The surface that this antibody Fv covers on its target, an ABC transporter permease, is mostly one long loop, bordered by a few residues from helices. The loop presents acidic, basic and small polar side chains among stretches of exposed backbone. All structures and outcomes here are computed, and none has been measured in an experiment.

The target sequence is: MITGFLLYGMLGWIMEILWTGLHSLLKKDYSLMGQTSLWMFPIYGTAVFLEPLFLFLADVPPVVRGGIYMICIYMAEYASGWGLQRVAGVCPWDYSESKYHVNGLIRLDYAPVWFTVGLFFESIFYHFLY

The starting binder is: VH: EVQLVQSGAEVKKPGASVKVSCKASGYTFTDYRMHWVRQAPGQGLEWIGYINPKLGVITYRRKFQGRVTMTADTSTSTVYMELSSLRSEDTAVYYCARAEQGTTYFDYWGQGTLVTVSS VL: DVQVTQSPSSLSASVGDRVTITCRSSQSSDDGYGDDDLSWYLHKPGKAPQLLIYEASKRASGVPDRFSGSGSGTDFTLTISSLQPEDFATYYCQQHHDSIYTFGQGTKVEIK

Structure prediction before any mutation:
Amino acid sequence: MITGFLLYGMLGWIMEILWTGLHSLLKKDYSLMGQTSLWMFPIYGTAVFLEPLFLFLADVPPVVRGGIYMICIYMAEYASGWGLQRVAGVCPWDYSESKYHVNGLIRLDYAPVWFTVGLFFESIFYHFLY
Amino acid sequence: EVQLVQSGAEVKKPGASVKVSCKASGYTFTDYRMHWVRQAPGQGLEWIGYINPKLGVITYRRKFQGRVTMTADTSTSTVYMELSSLRSEDTAVYYCARAEQGTTYFDYWGQGTLVTVSS
Amino acid sequence: DVQVTQSPSSLSASVGDRVTITCRSSQSSDDGYGDDDLSWYLHKPGKAPQLLIYEASKRASGVPDRFSGSGSGTDFTLTISSLQPEDFATYYCQQHHDSIYTFGQGTKVEIK
């Protein structure tokens, strides 16, 4: 459990730095500044709680599994952003400038990204943690 | 009826600070970000930054980073913008303007607050 | 930073004239999904700016049909089909890109 939490947290930071750095490249800002929040480590670390679901859904087609993981990730993103706003007074992300937002906390157009992240974390689980 | 009512005109000396208020009424305060835009005499509109009172997020244009502070009071539906280390080129009319969550345009503006910086 | 340039800086026109104002930006405002984050505002001295056009081509509530917006990517146009006396003002385009909001320098429309 502790090993999985740490691995998913570190992978989350890496993915966010790469995502924001890639966005910088696509804007032709060649400083390639990647950024994330310290809060993202424990938020991604909670992916360890998906591990029973990885095992339960092992015989289910990847499209169905990825969809289920995507929904779980959206729920976790919404809850953690809402909770951080209540506890810390600020959410580390703000999607309010996107027309696809839900309360500024999630972006519905990110569905393919979260689908992929869910299946990626499943692959990491089976190759390194199982 | 939507209203954005700003505080009155101010005269300041170089090096001082000014705090402009914008009181919102007639709508759900947290459904809109509040932006600040200024216009110096003979110049065009210049965006300063915004505060999102729903999420607590604040964004400033780089030019103003370190000199501007925005706060929001949800209990009074009021946004404040404080600009420090004032210079004569900060003389302008300062507007608050709202943007609905999910949009990037300003559908309603305050009446404006003239800030004059002179020795 | 995104640079936004309007053309012309000023113009003189008569009531009933067709007026065209252009807005060019150094980067596209869209997020890759086809909608442009460009809006147009009207500003008269002593009054607050007023939204005319949002998302490049959509008229704001209460804006007369003579105002229309067009364009995509980096080139945008505001057209006033038949100028009215109340339309003599300064017009600004405004682009959003990556949480930064940038106004054009303005176009003053004056009576001839």
């Amino acid at each position: 459990m502790i090993t999985g939490f740490l691995l998913y947290g570190m992978l989350g930071w890496i993915m966010e730095i790469l995502w924001t750095g890639l966005h910088s490249l696509l804007k032709k800002d060649y400083s390639l500044m990647g950024q994330t929040s310290l809060w993202m480590f424990p938020i991604y670390g909670t992916a360890v709680f998906l591990e029973p679901l990885f095992l339960f859904l092992a015989d289910v087609p990847p499209v169905v599994r990825g969809g289920i993981y995507m929904i779980c990730i959206y729920m976790a993103e919404y809850a953690s952003g809402w909770g951080l706003q209540r506890v810390a007074g600020v959410c580390p992300w703000d999607y309010s400038e996107s027309k696809y937002h839900v309360n500024g906390l999630i972006r519905l157009d990110y569905a393919p990204v979260w689908f992929t992240v869910g299946l990626f974390f499943e692959s990491i689980f089976y190759h390194f943690l199982y | 009826e939507v209203q954005l009512v700003q505080s009155g005109a101010e005269v300041k000396k170089p090096g001082a600070s000014v705090k402009v208020s914008c009181k919102a009424s007639g709508y759900t305060f947290t459904d809109y970000r509040m932006h600040w835009v200024r216009q110096a005499p003979g110049q065009g509109l210049e965006w300063i930054g915004y505060i999102n009172p729903k999420l607590g997020v604040i964004t400033y244009r780089r030019k103003f980073q370190g000199r501007v502070t925005m706060t929001a009071d949800t209990s009074t539906s009021t946004v404040y913008m404080e600009l420090s280390s004032l210079r004569s080129e900060d003389t302008a009319v300062y507007y608050c303007a709202r943007a609905e969550q999910g949009t990037t345009y300003f559908d309603y503006w305050g009446q404006g607050t003239l800030v004059t910086v002179s020795s | 930073d995104v640079q936004v340039t309007q053309s012309p800086s000023s113009l003189s026109a008569s009531v009933g004239d067709r007026v065209t104002i252009t807005c060019r930006s150094s980067q596209s405002s869209d997020d890759g999904y086809g909608d442009d984050d460009l809006s147009w505002y009207l500003h008269k001295p002593g009054k607050a700016p007023q939204l005319l056009i949002y998302e490049a081509s959509k008229r704001a509530s209460g804006v007369p049909d003579r105002f229309s917006g067009s364009g995509s990517g980096t080139d945008f146009t505001l057209t006033i089909s038949s100028l009215q006396p109340e339309d003599f003002a300064t017009y600004y385009c405004q682009q959003h890109h990556d949480s930064i909001y940038t106004f054009g320098q303005g176009t003053k429309v004056e009576i001839k």

Binder residues are called heavy or light after their chain, and all others belong to the target. Numbering runs sequentially along each chain and follows no antibody scheme. Each round begins from the parent sequence, the best design up to that point.

The first round changes R to S at heavy position 33, in CDR-H1. The variant is predicted to be a worse binder than the parent sequence. The arginine lies against target S96 and hydrogen bonds to both its side chain and its backbone, whereas serine scarcely reaches it. Heavy Q101 also loses its bond to S96, and heavy T104 its contact with E97. The arginine's reach appears to matter, and it stays.

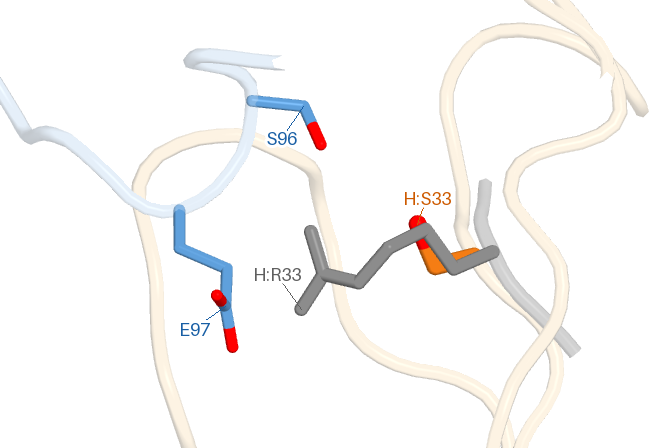
R to S at heavy position 33, with the old side chain in gray, the new one in orange, and target S96 and E97 in blue. The close-ups each come from a single predicted structure, whose polar contacts are dashed; a bond that most other predictions lack is treated as absent in the text.

Once G becomes Q at heavy position 102, in CDR-H3, the binder is expected to grip the target far more loosely. Glycine bonds backbone to backbone with target S96, and its backbone also bonds to H101. The variant cannot be placed on the target with confidence, so its contacts are unknown. Such a close approach may leave little room for a side chain, and glycine is kept.

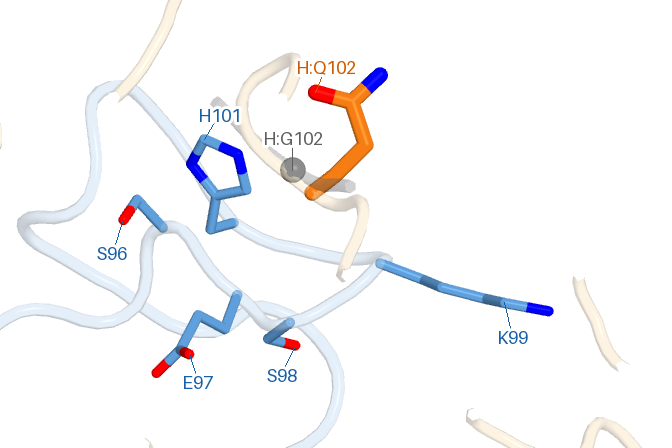
G to Q at heavy position 102, beside target S96 through K99 and H101.

According to the prediction, D to R at light position 98, in CDR-L3, makes the binder worse at holding the target. Aspartate forms a salt bridge with K27 on a target helix, while arginine only grazes K27 and H23. Replacing a complementary charge with a like one probably explains the loss, and the edit is dropped.

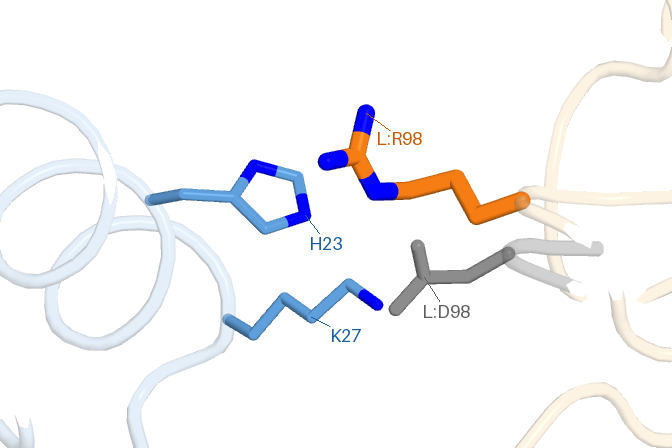
D to R at light position 98, beside target H23 and K27.

The variant with V to T at heavy position 57, in CDR-H2, is predicted to bind better than the parent sequence. Valine rests against target D94. Threonine has nearly the same shape and keeps that contact, but adds a hydrogen bond to D94. A hydroxyl seems to suit this acidic neighbor better than a methyl group does, and the edit is carried forward.

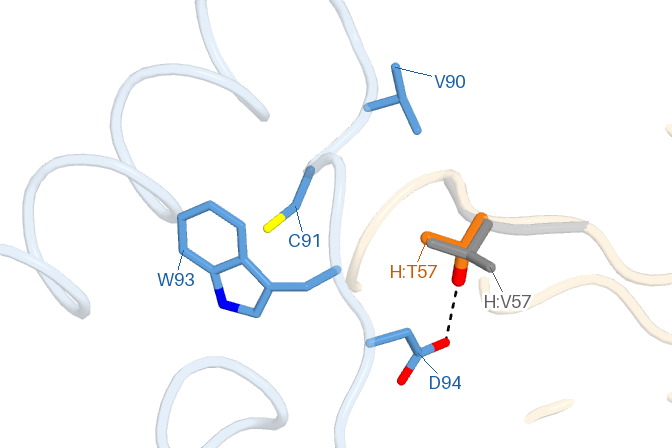
V to T at heavy position 57, beside target V90, C91, W93 and D94.

With T changed to Y at heavy position 104, in CDR-H3, the modelled grip becomes much looser. Both residues lie against target E97, and tyrosine even adds a bond to its backbone. Elsewhere, however, heavy R33 loses its side-chain bond and packing with S96, and heavy Y50 its bond to E97. The bulky ring may gain its contact by displacing its neighbors. Threonine stays.

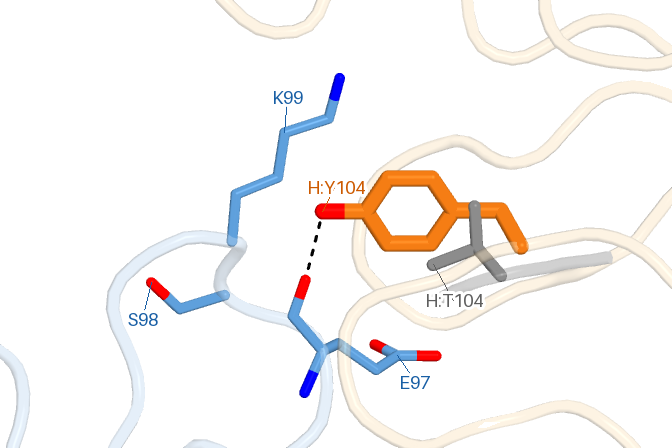
T to Y at heavy position 104, beside target E97, S98 and K99.

In the prediction, L to R at heavy position 55, in CDR-H2, leaves the binder far worse at holding the target. Leucine nestles among target C91, D94, G104 and L105, and its backbone bonds to that of C91. Arginine keeps only the contacts with D94 and L105, and the hold of heavy R33 and Q101 on S96 also thins. A long charged side chain seems ill suited to this partly nonpolar site, and the edit is discarded.

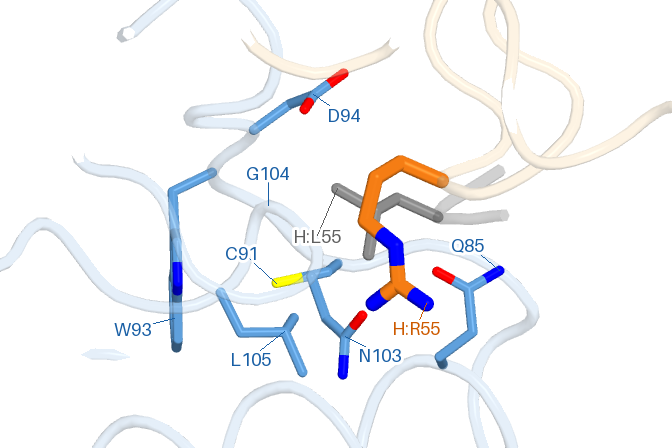
L to R at heavy position 55, among target residues including C91, D94, G104 and L105.

The next round changes T to I at heavy position 57, giving a far worse predicted binder than the parent sequence. Isoleucine spreads across target V90, C91, P92 and D94, but cannot make threonine's hydrogen bond to D94, and heavy Y50 parts from E97. Taken with valine, this suggests that a small polar group is worth more here than a wider nonpolar contact. Threonine is retained.

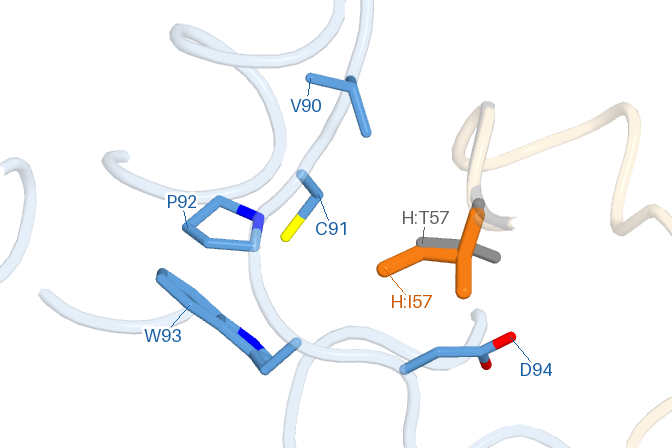
T to I at heavy position 57, beside target V90 through D94.

Once K becomes E at heavy position 54, in CDR-H2, the binder is expected to grip more loosely. Lysine lies along target N103 and hydrogen bonds to it, while glutamate makes only glancing contact with N103 and Q85. Either the shorter reach or the reversed charge could be responsible. The parent sequence stands.

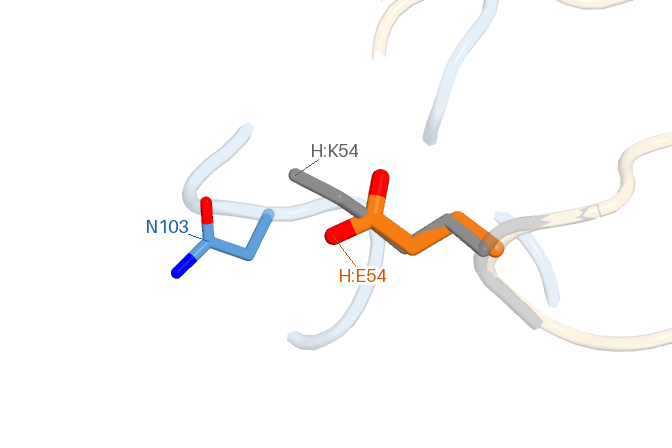
K to E at heavy position 54, beside target N103.

According to the prediction, Q to Y at heavy position 101, in CDR-H3, makes the binder better at holding the target. Glutamine touches target S96 and hydrogen bonds to it. Tyrosine gives up that bond and lies across target S96, H101, N103 and G104. The broad ring apparently covers enough of the loop to outweigh further losses, between heavy Y50 and target E97 and between heavy G102 and target H101. The edit joins the parent sequence.

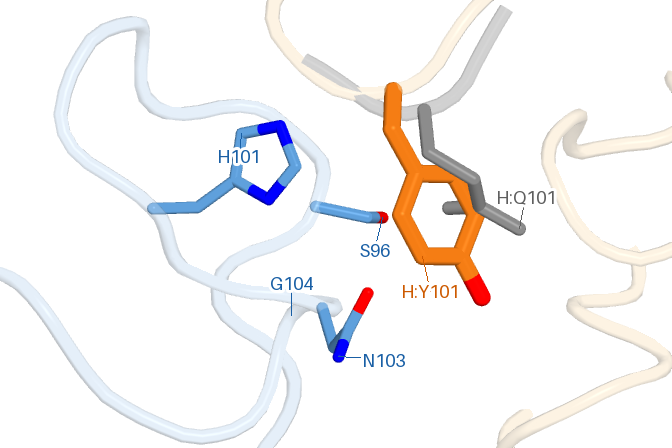
Q to Y at heavy position 101, beside target S96, H101, N103 and G104.

Four edits then come together: K to R at heavy position 54, D to N at light position 35 in CDR-L1, and H to D at light position 97 and S to Y at light position 99, both in CDR-L3. The variant is predicted to be a better binder than the parent sequence. Light D97 forms a salt bridge with target K27, which histidine hardly reaches, and the adjacent light D98 gains a bond to H23.

The other three edits give up polar interactions. Heavy R54 and light Y99 rest against target N103 and E97, respectively, in place of hydrogen bonds, and light N35 stays against K99 without the salt bridge. The new charge pair is a plausible source of the gain, but this round isolates no edit. All four are carried forward.

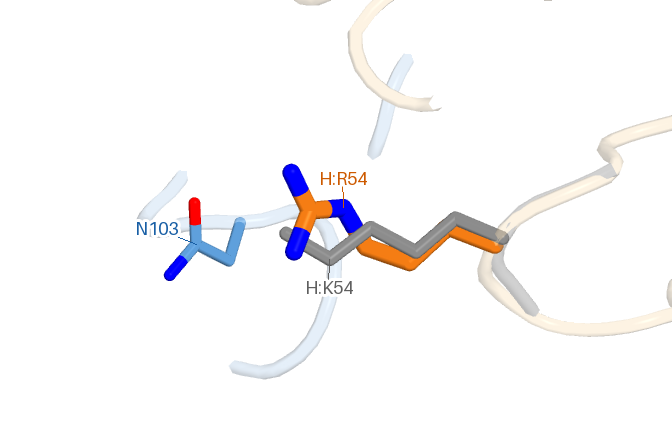
K to R at heavy position 54, beside target N103.

Another round combines R to I at heavy position 33, Y to D at heavy position 101, T to V at heavy position 104 and Y to F at light position 99. The expected grip is far looser than that of the parent sequence. Isoleucine loses the arginine's bonds to target S96, and aspartate touches only target H101 of the patch that tyrosine covers. Valine and phenylalanine both preserve contact with E97. Suspicion therefore falls on the first two edits, though their effects cannot be separated, and none of the four is kept.

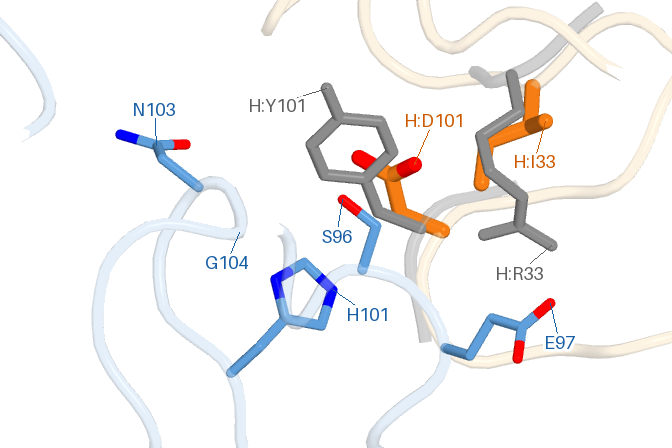
Y to D at heavy position 101 and R to I at heavy position 33, beside target S96, E97, H101, N103 and G104.

G to Q at heavy position 102 returns on the current parent sequence, and is predicted to make the binder far worse at holding the target. Glutamine keeps the backbone bond to target S96, adds bonds to K99 and lies against K99 and H101. Meanwhile heavy N52 loses its bond to S96, heavy Y101 its contact with N103, and light N35 its contact with K99. Making room for a side chain seems to disturb the surrounding fit, so glycine remains.

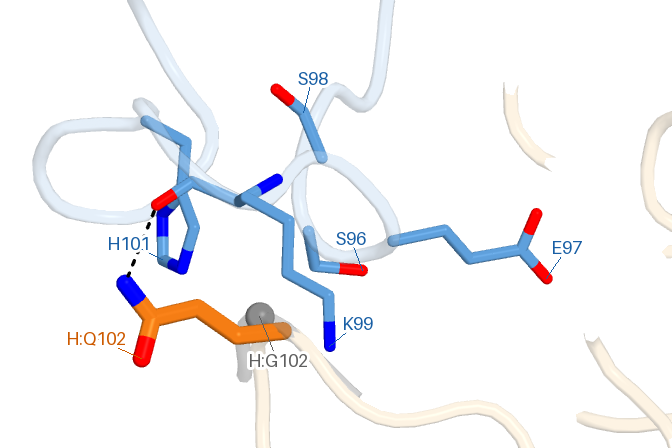
G to Q at heavy position 102, with target S96, E97, S98, K99 and H101.

The variant with Y to S at light position 99 is predicted to bind about as well as the parent sequence. Serine restores a hydrogen bond to target E97 in place of the ring's contact. The two interactions appear interchangeable, which argues against this tyrosine as the source of the earlier gain. The parent sequence keeps tyrosine.

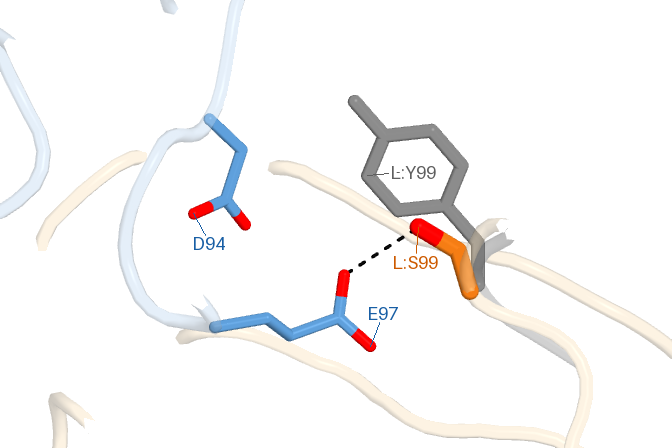
Y to S at light position 99, beside target D94 and E97.

Once L becomes W at heavy position 55, the binder is expected to grip about as tightly as before. Tryptophan preserves the backbone bond to target C91 and the contact with L105. It trades leucine's other contacts for W82, Q85 and a bond to the backbone of N103. Nearby, heavy N52 and T57 lose bonds to S96 and D94, respectively, while heavy Y50 gains one to D94. Gains and losses seem to balance, and leucine stays.

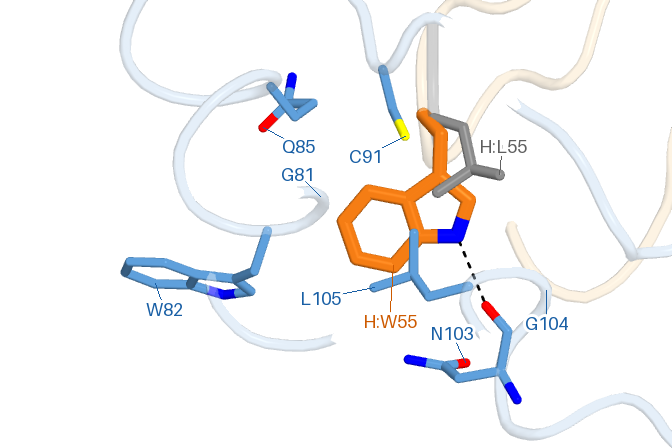
L to W at heavy position 55, among target residues including W82, Q85, C91, N103 and L105.

According to the prediction, R to K at heavy position 54 makes the binder no better or worse at holding the target. Lysine hydrogen bonds to target N103, where arginine leans against it. Either long basic residue seems to serve, and arginine is kept. The earlier four-edit gain thus more likely comes from light position 35 or 97, though neither is tested alone.

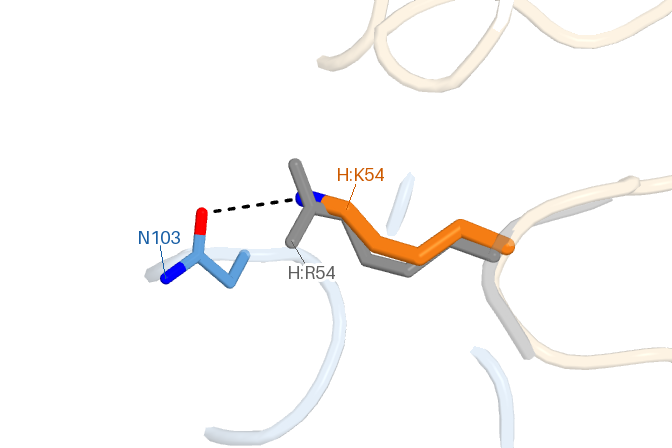
R to K at heavy position 54, beside target N103.

The variant with L to H at heavy position 55 is a worse predicted binder than the parent sequence. Like tryptophan, histidine keeps the backbone bond to target C91, adds one to the backbone of N103, and costs heavy N52 and T57 the same bonds. Yet it rests only against L105. The smaller, more polar ring probably offers too little packing to replace that of leucine, which is retained.

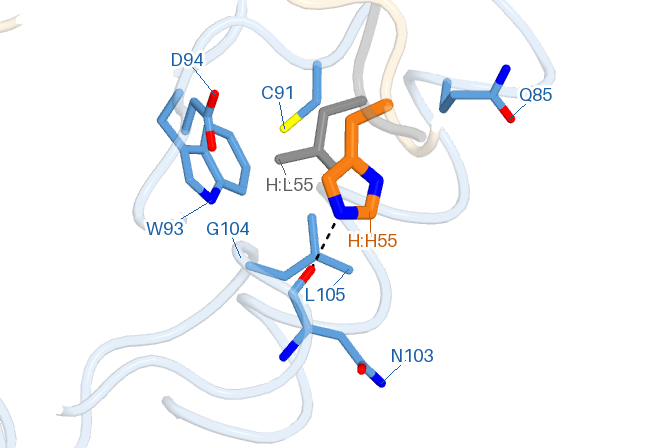
L to H at heavy position 55, among target residues including C91, D94, N103 and L105.

The best design overall is the one from the tenth round, which has a confidently modelled interface and is predicted to bind far better than the start. It differs from the start by heavy R54, T57 and Y101 and light N35, D97 and Y99.

Its sequence is: VH: EVQLVQSGAEVKKPGASVKVSCKASGYTFTDYRMHWVRQAPGQGLEWIGYINPRLGTITYRRKFQGRVTMTADTSTSTVYMELSSLRSEDTAVYYCARAEYGTTYFDYWGQGTLVTVSS VL: DVQVTQSPSSLSASVGDRVTITCRSSQSSDDGYGNDDLSWYLHKPGKAPQLLIYEASKRASGVPDRFSGSGSGTDFTLTISSLQPEDFATYYCQQHDDYIYTFGQGTKVEIK

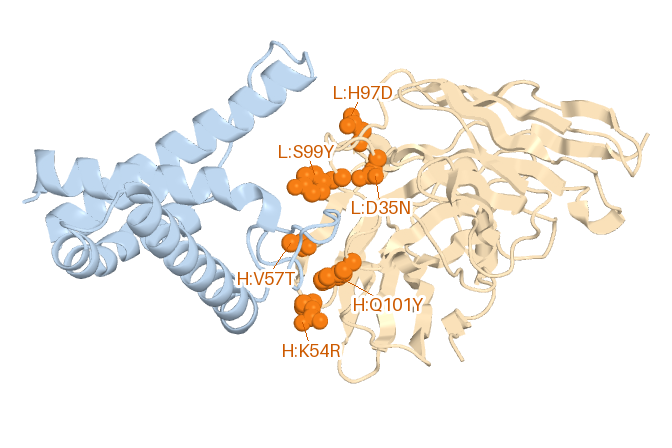
The whole final complex, with the target in pale blue, the binder in pale orange and the side chains that differ from the start as orange spheres.

The predictions favor a binder that fits closely along the target loop from C91 to L105. Around target S96, they favor a long hydrogen bond donor at heavy position 33, a broad aromatic ring at heavy 101 and glycine at heavy 102. Near target C91 and D94, they favor leucine or tryptophan at heavy 55 and threonine's small hydroxyl-bearing side chain at heavy 57. Heavy 54 can meet N103 with lysine or arginine. Target E97 is held by hydrogen bonds from light H96 and light Y101, with a compact residue at heavy 104 and either serine or tyrosine at light 99. Acidic residues at light 97 and 98 appear to suit target K27 and H23.

The predictions disfavor charge reversal at heavy 54 or light 98, a short side chain at heavy 33, arginine or histidine at heavy 55, and added bulk at heavy 57, 102 or 104, where new local contacts come at the expense of neighboring ones.